Nanobody design against a phage tail assembly protein from Sutterellaceae

Target sequence: MKPVEVILKTPVTYKGTTFEKLSFRVPILADVKALKMMGDEKTNAEAFDHVMQYAQRLCTTIEPAAFGQVTVEDSMAIAKAITPLFGVPPVGEND

Starting nanobody, numbered sequentially rather than by an antibody scheme: DVQLQASGGGSVQAGGSLRLSCVASQNLSQFFAIGWYRQVPGSQRERVALIRIGSIEYAGSVEGRFTISRDNAKNSIYLQMNNLKPEDSAVYYCRAMNPFIYWGQGTQVTVSS

Here is the predicted structure of the unmutated complex.
């Protein structure tokens, strides 16, 4: 998987710098150990919270403290954009 | 919006086999997880088998008898159910997550003794 970029509809200004685009790195095993694997959530609220914890950890452009300024609309775009980084692996038995 | 279409249910005698299929309206790589759940009337839906990155997990009651698999080209997952028991009787649902939870329509599996 390659890193992903998300263009914000509402740029974030943090400590005097304006960010119009966020970048997210590919997750590694340490990220999964810290936040646990997604996929077993029981509610959409739990699922969204979990994916946003990953977004904050994987983001390479702004600090977690700045995520409070990301709009709900942009946070939903982020959640959708980083989903492929966790894509379901192939199982080759029944092609 | 994600659509999931499950099929393959039916009636069999104990010891028999069935194969369930679920077709998604999107590439399976767009999901964090995809799998099978089942429900007996009056109970909550329970997880049967789950595919996610790095793992395939089964409920203890079906381990060794059921096998989940996928065909990425057909946007499909399958549940091969062998050595079926009456307690496997339930409505089976496929579920996918990206990050939102989506359910398919149920397919009835009935195992008579």
């Amino acid at each position: 998987m390659k890193p992903v970029e998300v263009i914000l509809k509402t740029p974030v200004t943090y400590k005097g710098t304006t960010f119009e685009k966020l970048s997210f790195r590919v997750p590694i095993l340490a990220d999964v150990k810290a936040l646990k694997m997604m996929g077993d959530e029981k509610t959409n609220a739990e699922a969204f919270d979990h994916v946003m914890q990953y977004a904050q950890r994987l983001c390479t452009t702004i600090e977690p403290a700045a995520f409070g300024q990301v709009t709900v609309e942009d946070s939903m775009a982020i959640a959708k954009a980083i989903t492929p980084l966790f894509g379901v692996p192939p199982v080759g038995e029944n092609d | 919006d994600v659509q999931l279409q499950a099929s393959g249910g039916g009636s069999v005698q104990a010891g028999g086999s069935l194969r369930l299929s679920c077709v998604a309206s999107q590439n399976l790589s767009q999901f964090f997880a995809i799998g099978w759940y089942r429900q007996v009337p009056g109970s909550q839906r329970e997880r049967v088998a789950l595919i996610r990155i790095g793992s395939i997990e089964y409920a203890g009651s079906v381990e060794g008898r059921f096998t989940i698999s996928r065909d990425n080209a057909k946007n499909s997952i399958y549940l091969q159910m062998n050595n079926l028991k009456p307690e496997d009787s339930a409505v089976y649902y496929c579920r996918a997550m990206n990050p939102f939870i989506y359910w398919g329509q149920g397919t009835q599996v009935t195992v008579s003794s």

Every structure and every effect on binding described here comes from computation, not from measurement.

Round 1. Problem: The reference, meaning the best design so far, is the starting nanobody. Its Ala33 rests against target Gly39, Gly54 grazes target Pro89, and Ile101 contacts target Lys42 and Thr43 while its backbone hydrogen-bonds to Asn44. What does A33P+G54P+I101V do? Solution: The variant is predicted to bind worse and has no reliable placement on the target. The prolines may strain the backbone, or valine may be too short, but these effects cannot be separated.

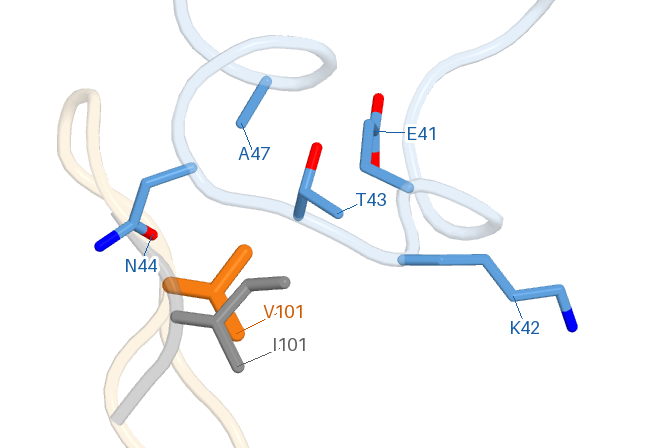
I101V beside target Lys42, Thr43 and Asn44, with the old side chain gray, the new one orange and target residues blue. These views use one predicted model apiece and draw its polar contacts as dashes; some don't hold up in repeat predictions, and the text doesn't count them.

Round 2. Problem: Binder Arg52, in CDR2, lies against target Met37. How does R52M fare? Solution: Computed binding is about the same, and the reference stays. Met52 touches target Met37 and Met38, and the pose shifts. Binder Arg95 gains a salt bridge to target Glu41, while binder Ala33, Arg95 and Met97 lose their hold on target Gly39. Gains and losses seem to cancel.

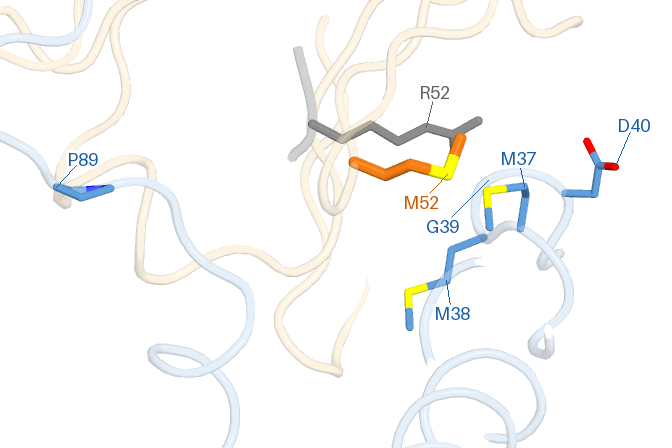
R52M with target Met37, Met38 and Gly39.

Round 3. Problem: In the binder's CDR3, Met97 contacts target Gly39, Glu41 and Ala47, and Pro99 contacts target Val51. What follows from M97F+P99M? Solution: Computed binding goes down sharply, and no dependable complex emerges. A rigid ring may fit poorly where flexible Met97 lay, although either replacement could be responsible.

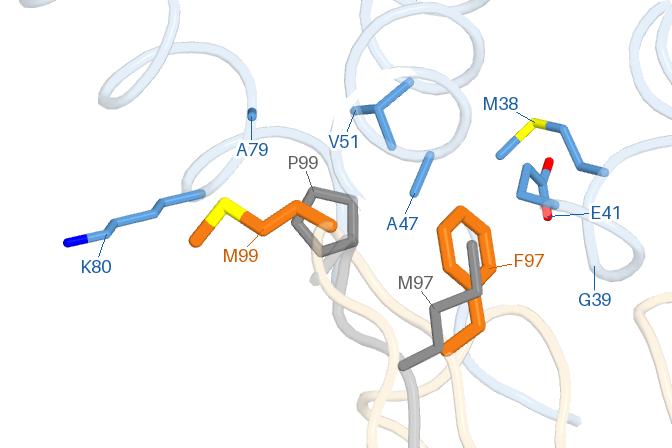
M97F+P99M with target Gly39, Glu41, Ala47 and Val51.

Round 4. Problem: Binder Ile51 brushes target Val88 and Val91, Arg52 touches target Met37, and Arg95 hydrogen-bonds to the backbone of target Gly39 and Glu41. Does I51Y+R52L+R95Y help or hurt? Solution: It is expected to hurt, and the binder's position becomes uncertain. Tyrosine probably cannot reproduce the backbone bonds of Arg95, but that is only one of the possible causes.

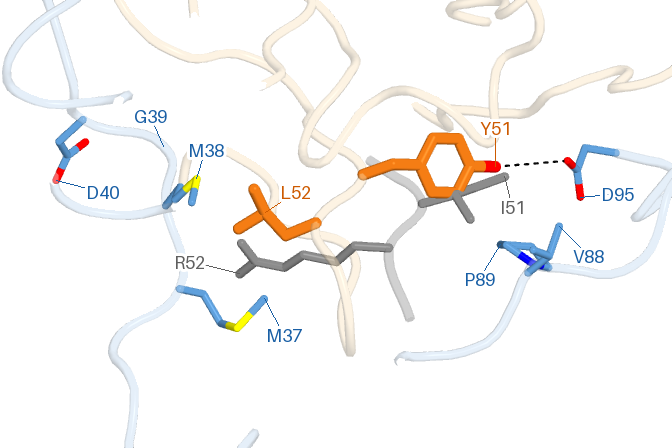
R52L and I51Y with target Met37, Val88 and Asp95.

Round 5. Problem: Binder Phe32, in CDR1, sits among target Met38, Val51, Thr83 and Phe86, while Met97 lies along target Gly39, Glu41 and Ala47. What is the effect of F32W+M97R? Solution: This variant is predicted to bind far worse, with no trustworthy pose. Tryptophan may overfill a largely hydrophobic site, or arginine may bring charge where it is poorly accommodated.

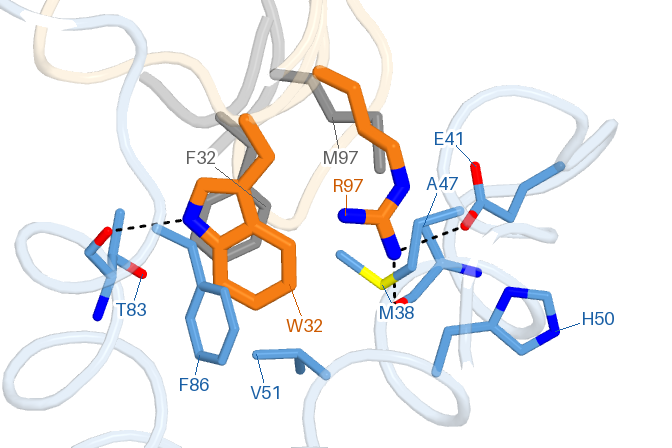
F32W+M97R with target Met38, Glu41, Val51 and Phe86.

Round 6. Problem: Binder Ile53 leans on target Met37 and Phe86, and Pro99 on target Val51. How does I53S+P99Y compare? Solution: Computed binding goes up, and this becomes the reference. Ser53 makes only faint contact. Tyr99 spreads over target Phe48, Val51, Ala79 and Lys80 and forms a backbone-to-backbone hydrogen bond with Phe48. Wider coverage of this helical surface plausibly helps, though serine's share is unknown.

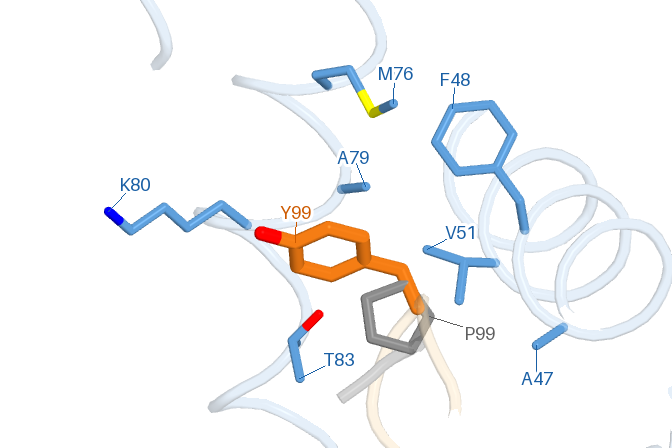
P99Y with target Phe48, Val51, Ala79 and Lys80.

Round 7. Problem: Binder Phe100, in CDR3, touches target Asn44 and Met76. What happens with F100L? Solution: Predicted binding hardly moves, so the reference stands. Leu100 keeps Asn44 but not Met76, and the binder's framework Arg70 loses contacts along target Val88 to Pro90. An aromatic ring appears dispensable at position 100.

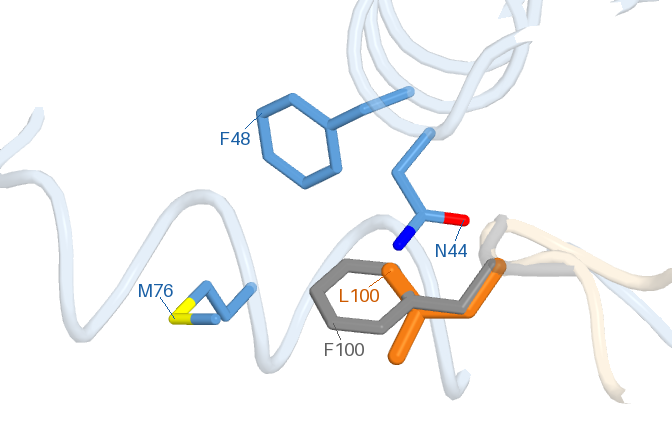
F100L with target Asn44 and Met76.

Round 8. Problem: Binder Tyr99 covers target Phe48, Val51, Ala79 and Lys80, with a backbone bond to Phe48. What does Y99R bring? Solution: The replacement is expected to hurt. Arg99 still reaches Phe48, Ala79 and Lys80 but loses Val51 and the bond, and binder Arg70 loses its hydrogen bond to target Val88. A positive charge is probably ill suited to a mostly nonpolar patch bordered by a lysine.

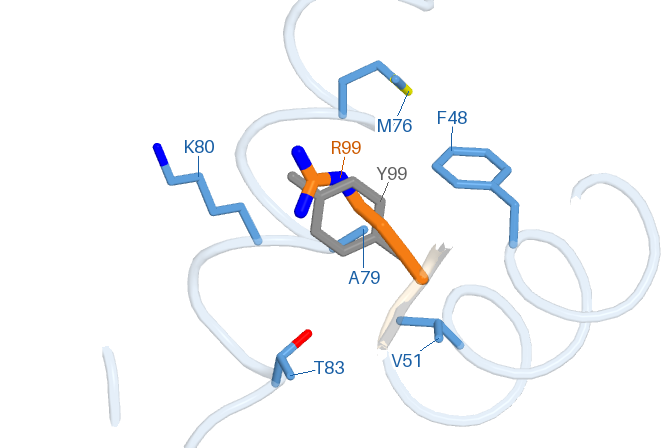
Y99R with target Phe48, Val51, Ala79 and Lys80.

Round 9. Problem: Binder Phe32 contacts target Met38, Val51, Thr83 and Phe86, and Tyr99 keeps its place on the helices. Where does F32H+Y99W lead? Solution: Computed binding is roughly level, and the reference is kept. His32 retains only Met38 and Phe86. Trp99 gives up the backbone bond to target Phe48 but extends to Thr83. Each replacement may be neutral, or one may offset the other.

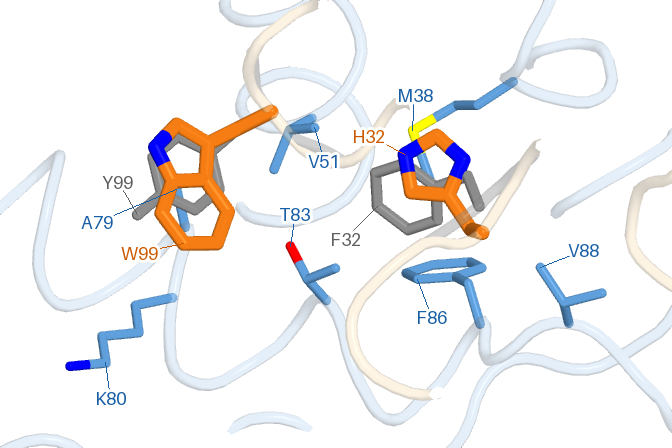
Y99W+F32H with target Met38, Ala79, Lys80, Thr83 and Phe86.

Round 10. Problem: Binder Ser29 lightly touches target Pro84, Gly87 and Val88, Arg52 meets target Met37, and Gly54 skims target Pro89. What comes of S29G+R52P+G54E? Solution: The variant is predicted to bind worse. Gly29 gains a backbone bond to target Val88, but Pro52 only grazes target Met38, and Glu54 has just glancing contact with target Val32, Lys33 and Lys36. Binder Arg70 leaves target Pro89 and Pro90. A loosened CDR2 grip is one plausible explanation.

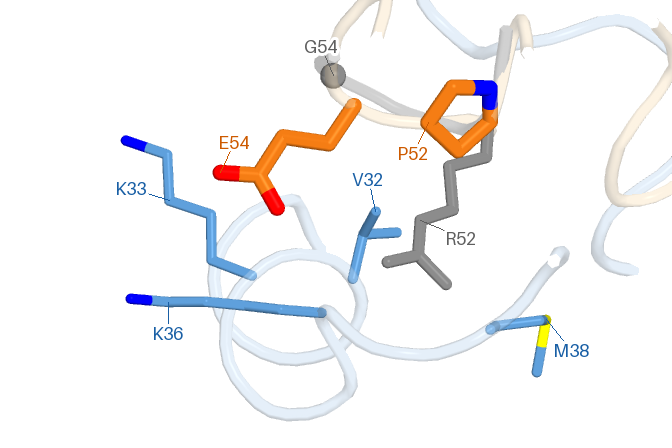
R52P and G54E with target Val32, Lys33, Lys36 and Met38, the old binder laid onto the new pose.

Round 11. Problem: Binder Asn98, in CDR3, rests against target Thr83. What does N98S change? Solution: Computed binding goes down. Ser98 merely brushes target Ala47, Val51 and Thr83. Serine is probably too short to fill this space, and new contacts elsewhere, such as binder Met97 with target Met38, do not compensate.

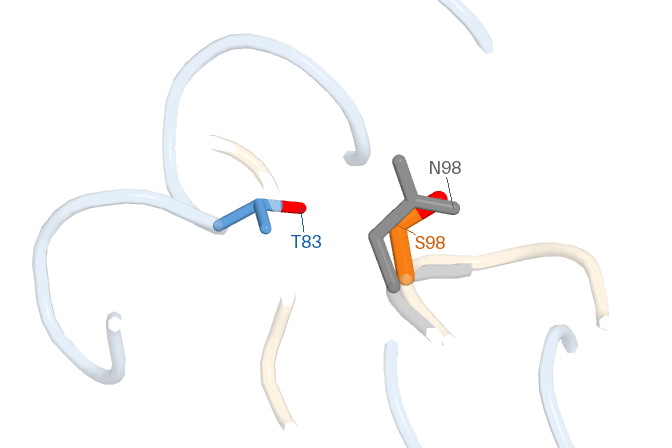
N98S with target Thr83.

Round 12. Problem: Binder Phe32 occupies the site lined by target Met38, Val51, Thr83 and Phe86, and Ile101 lies along target Lys42 to Asn44. How does F32T+I101N perform? Solution: It is expected to hurt badly, and the model finds no convincing arrangement. Both replacements trade hydrophobic side chains for polar ones, which likely weakens packing at one site or both.

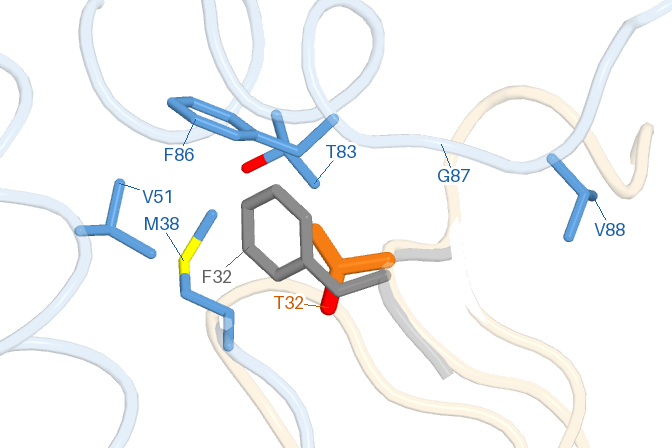
F32T with target Met38, Val51, Thr83 and Phe86.

Round 13. Problem: Binder Phe32 still contacts target Met38, Val51, Thr83 and Phe86. What about F32I alone? Solution: This design is predicted to bind better and becomes the reference. Ile32 keeps all these partners except Val51. Binder Arg52 gains a hydrogen bond to the backbone of target Met37, while Tyr99 loses its bond to target Phe48. The contacts do not fully explain the gain, but a compact hydrophobic side chain may let the neighboring loops settle more comfortably.

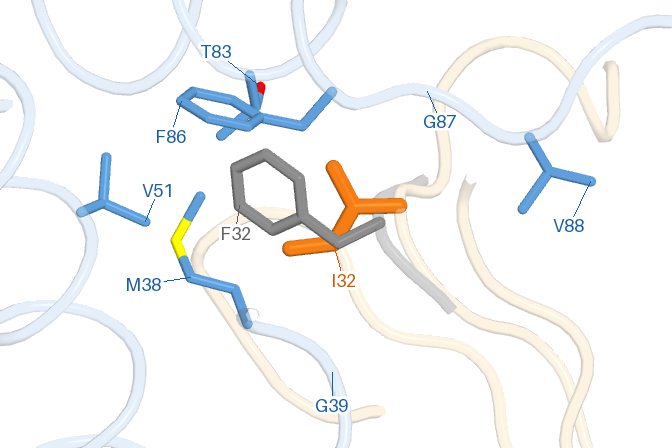
F32I with target Met38, Val51, Thr83 and Phe86.

Round 14. Problem: Binder Ser29 grazes target Gly87 and Val88, Arg95 bonds to the backbone of target Gly39 and Glu41, and Tyr99 covers target Phe48, Val51, Ala79, Lys80 and Thr83. What results from S29Y+R95K+Y99V? Solution: Computed binding goes up, making this the new reference. Tyr29 lies against target Pro90, Lys95 preserves the backbone bonds, and Val99 touches just Ala79 and Lys80. Binder Tyr37 and Trp103 now engage target Lys42, although Phe31 loses its backbone bond to target Val88 and Ile32 leaves target Met38. The binder may be seated more favorably overall, but no single replacement can be credited.

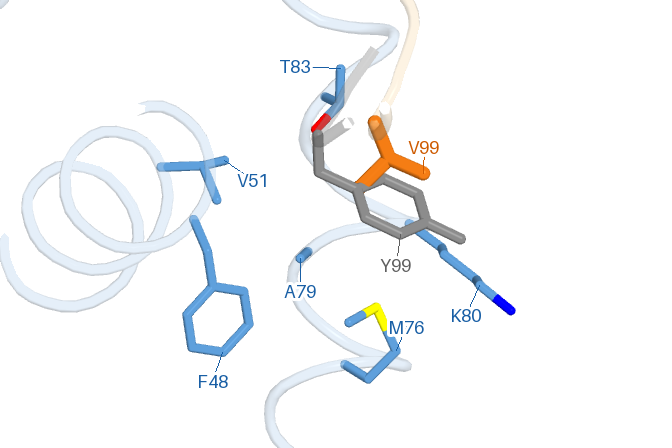
Y99V with target Phe48, Val51, Ala79 and Lys80.

Round 15. Problem: Binder Phe100 now rests on target Lys80. Does F100Y make a difference? Solution: Predicted binding is essentially unchanged, and the reference remains. Tyr100 only skims target Asn44, Met76 and Lys80. Together with the leucine result, this suggests a tolerant position.

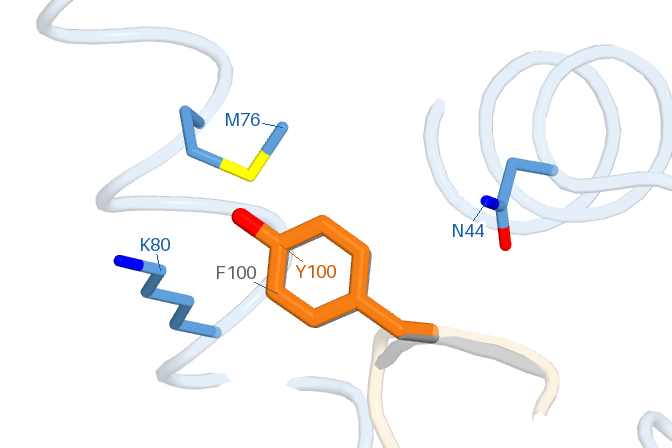
F100Y with target Asn44, Met76 and Lys80.

Round 16. Problem: Binder Ile51 brushes target Asp95, while Arg52 hydrogen-bonds to the backbone of target Met37 and Met38 and lies against Met37 and Gly39. What does I51R+R52I do? Solution: The variant is predicted to bind much worse and cannot be placed with confidence. Isoleucine cannot make arginine's side-chain bonds, yet methionine was tolerated at 52 in an earlier design. Branching at 52, or a charge at the usually inward-facing position 51, may therefore matter too.

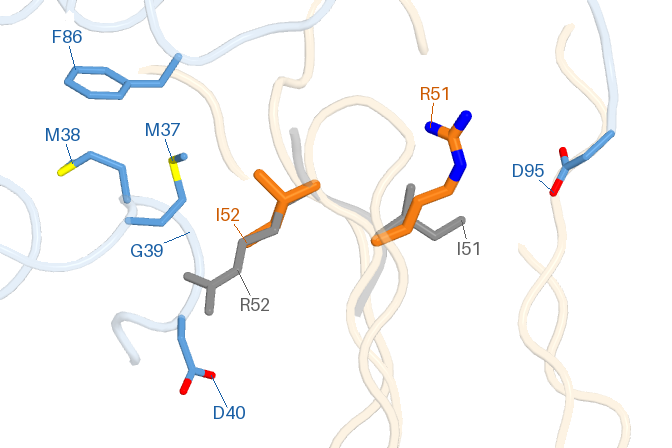
R52I+I51R with target Met37, Met38, Gly39 and Asp95, the variant laid onto the earlier design's pose.

Round 17. Problem: Binder Ile32 contacts target Thr83, Phe86 and Gly87, and Lys95 bonds to target Gly39 and Glu41. Binder Ile101 touches target Glu41, Lys42, Thr43 and Ala47, with a backbone bond to Asn44. How does I32H+K95N+I101N fare? Solution: Computed binding falls steeply, leaving no credible pose. Since histidine at 32 was tolerated in round 9, suspicion falls more on the shortened reach at 95 and the lost hydrophobic surface at 101, though neither is tested alone.

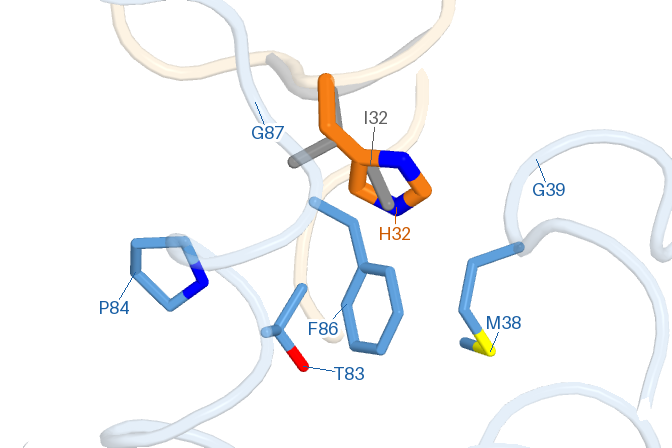
I32H with target Thr83, Phe86 and Gly87, the variant laid onto the earlier design's pose.

The best design is the reference from round 14, which carries S29Y+F32I+I53S+R95K+P99V. It is predicted to bind far better than the starting nanobody, with a confidently modelled interface.

Final sequence: DVQLQASGGGSVQAGGSLRLSCVASQNLYQFIAIGWYRQVPGSQRERVALIRSGSIEYAGSVEGRFTISRDNAKNSIYLQMNNLKPEDSAVYYCKAMNVFIYWGQGTQVTVSS

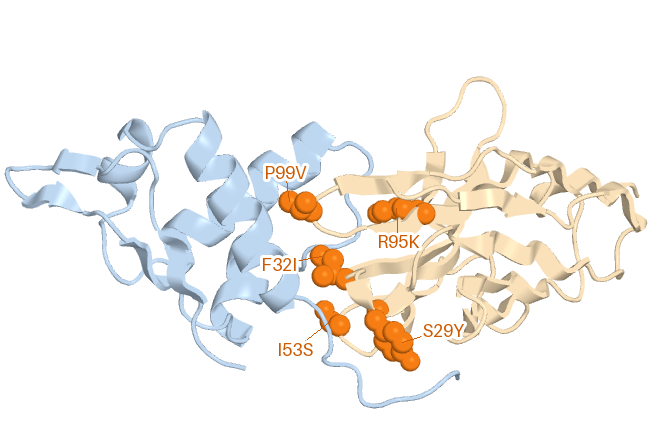
The whole final complex, with the target pale blue, the binder pale orange and side chains that differ from the start as orange spheres.

The predictions favor a binder that grips the target's Met37 to Asn44 stretch with hydrogen bonds and nonpolar packing together. Long, positively charged side chains suit the exposed backbone there: arginine at binder 52, where methionine also serves, and lysine or arginine at 95. Framework Arg47 and Tyr37 engage target Asp40, and Trp103 holds target Lys42. Binder Met97 and Ile101 supply the packing. Every variant altering either loses its pose, though always alongside other replacements.

On the target's helices, the predictions favor a compact hydrophobic residue at binder 32, with isoleucine preferred to phenylalanine against target Thr83 and Phe86. Position 99, facing target Ala79 and Lys80, accepts uncharged side chains as different as valine and tryptophan, and 100 accepts phenylalanine, leucine or tyrosine. Along the target's tail, the final model has binder Tyr29 against Pro90 and binder Arg70 in a salt bridge with Asp95.

The clearest replacements to avoid are arginine at 99 and serine at 98, each predicted to hurt on its own. Evidence from combined replacements also argues, less firmly, against prolines in CDR2, bulky or charged residues at 51 and 97, tyrosine or asparagine at 95, tryptophan or threonine at 32, and a polar side chain at 101.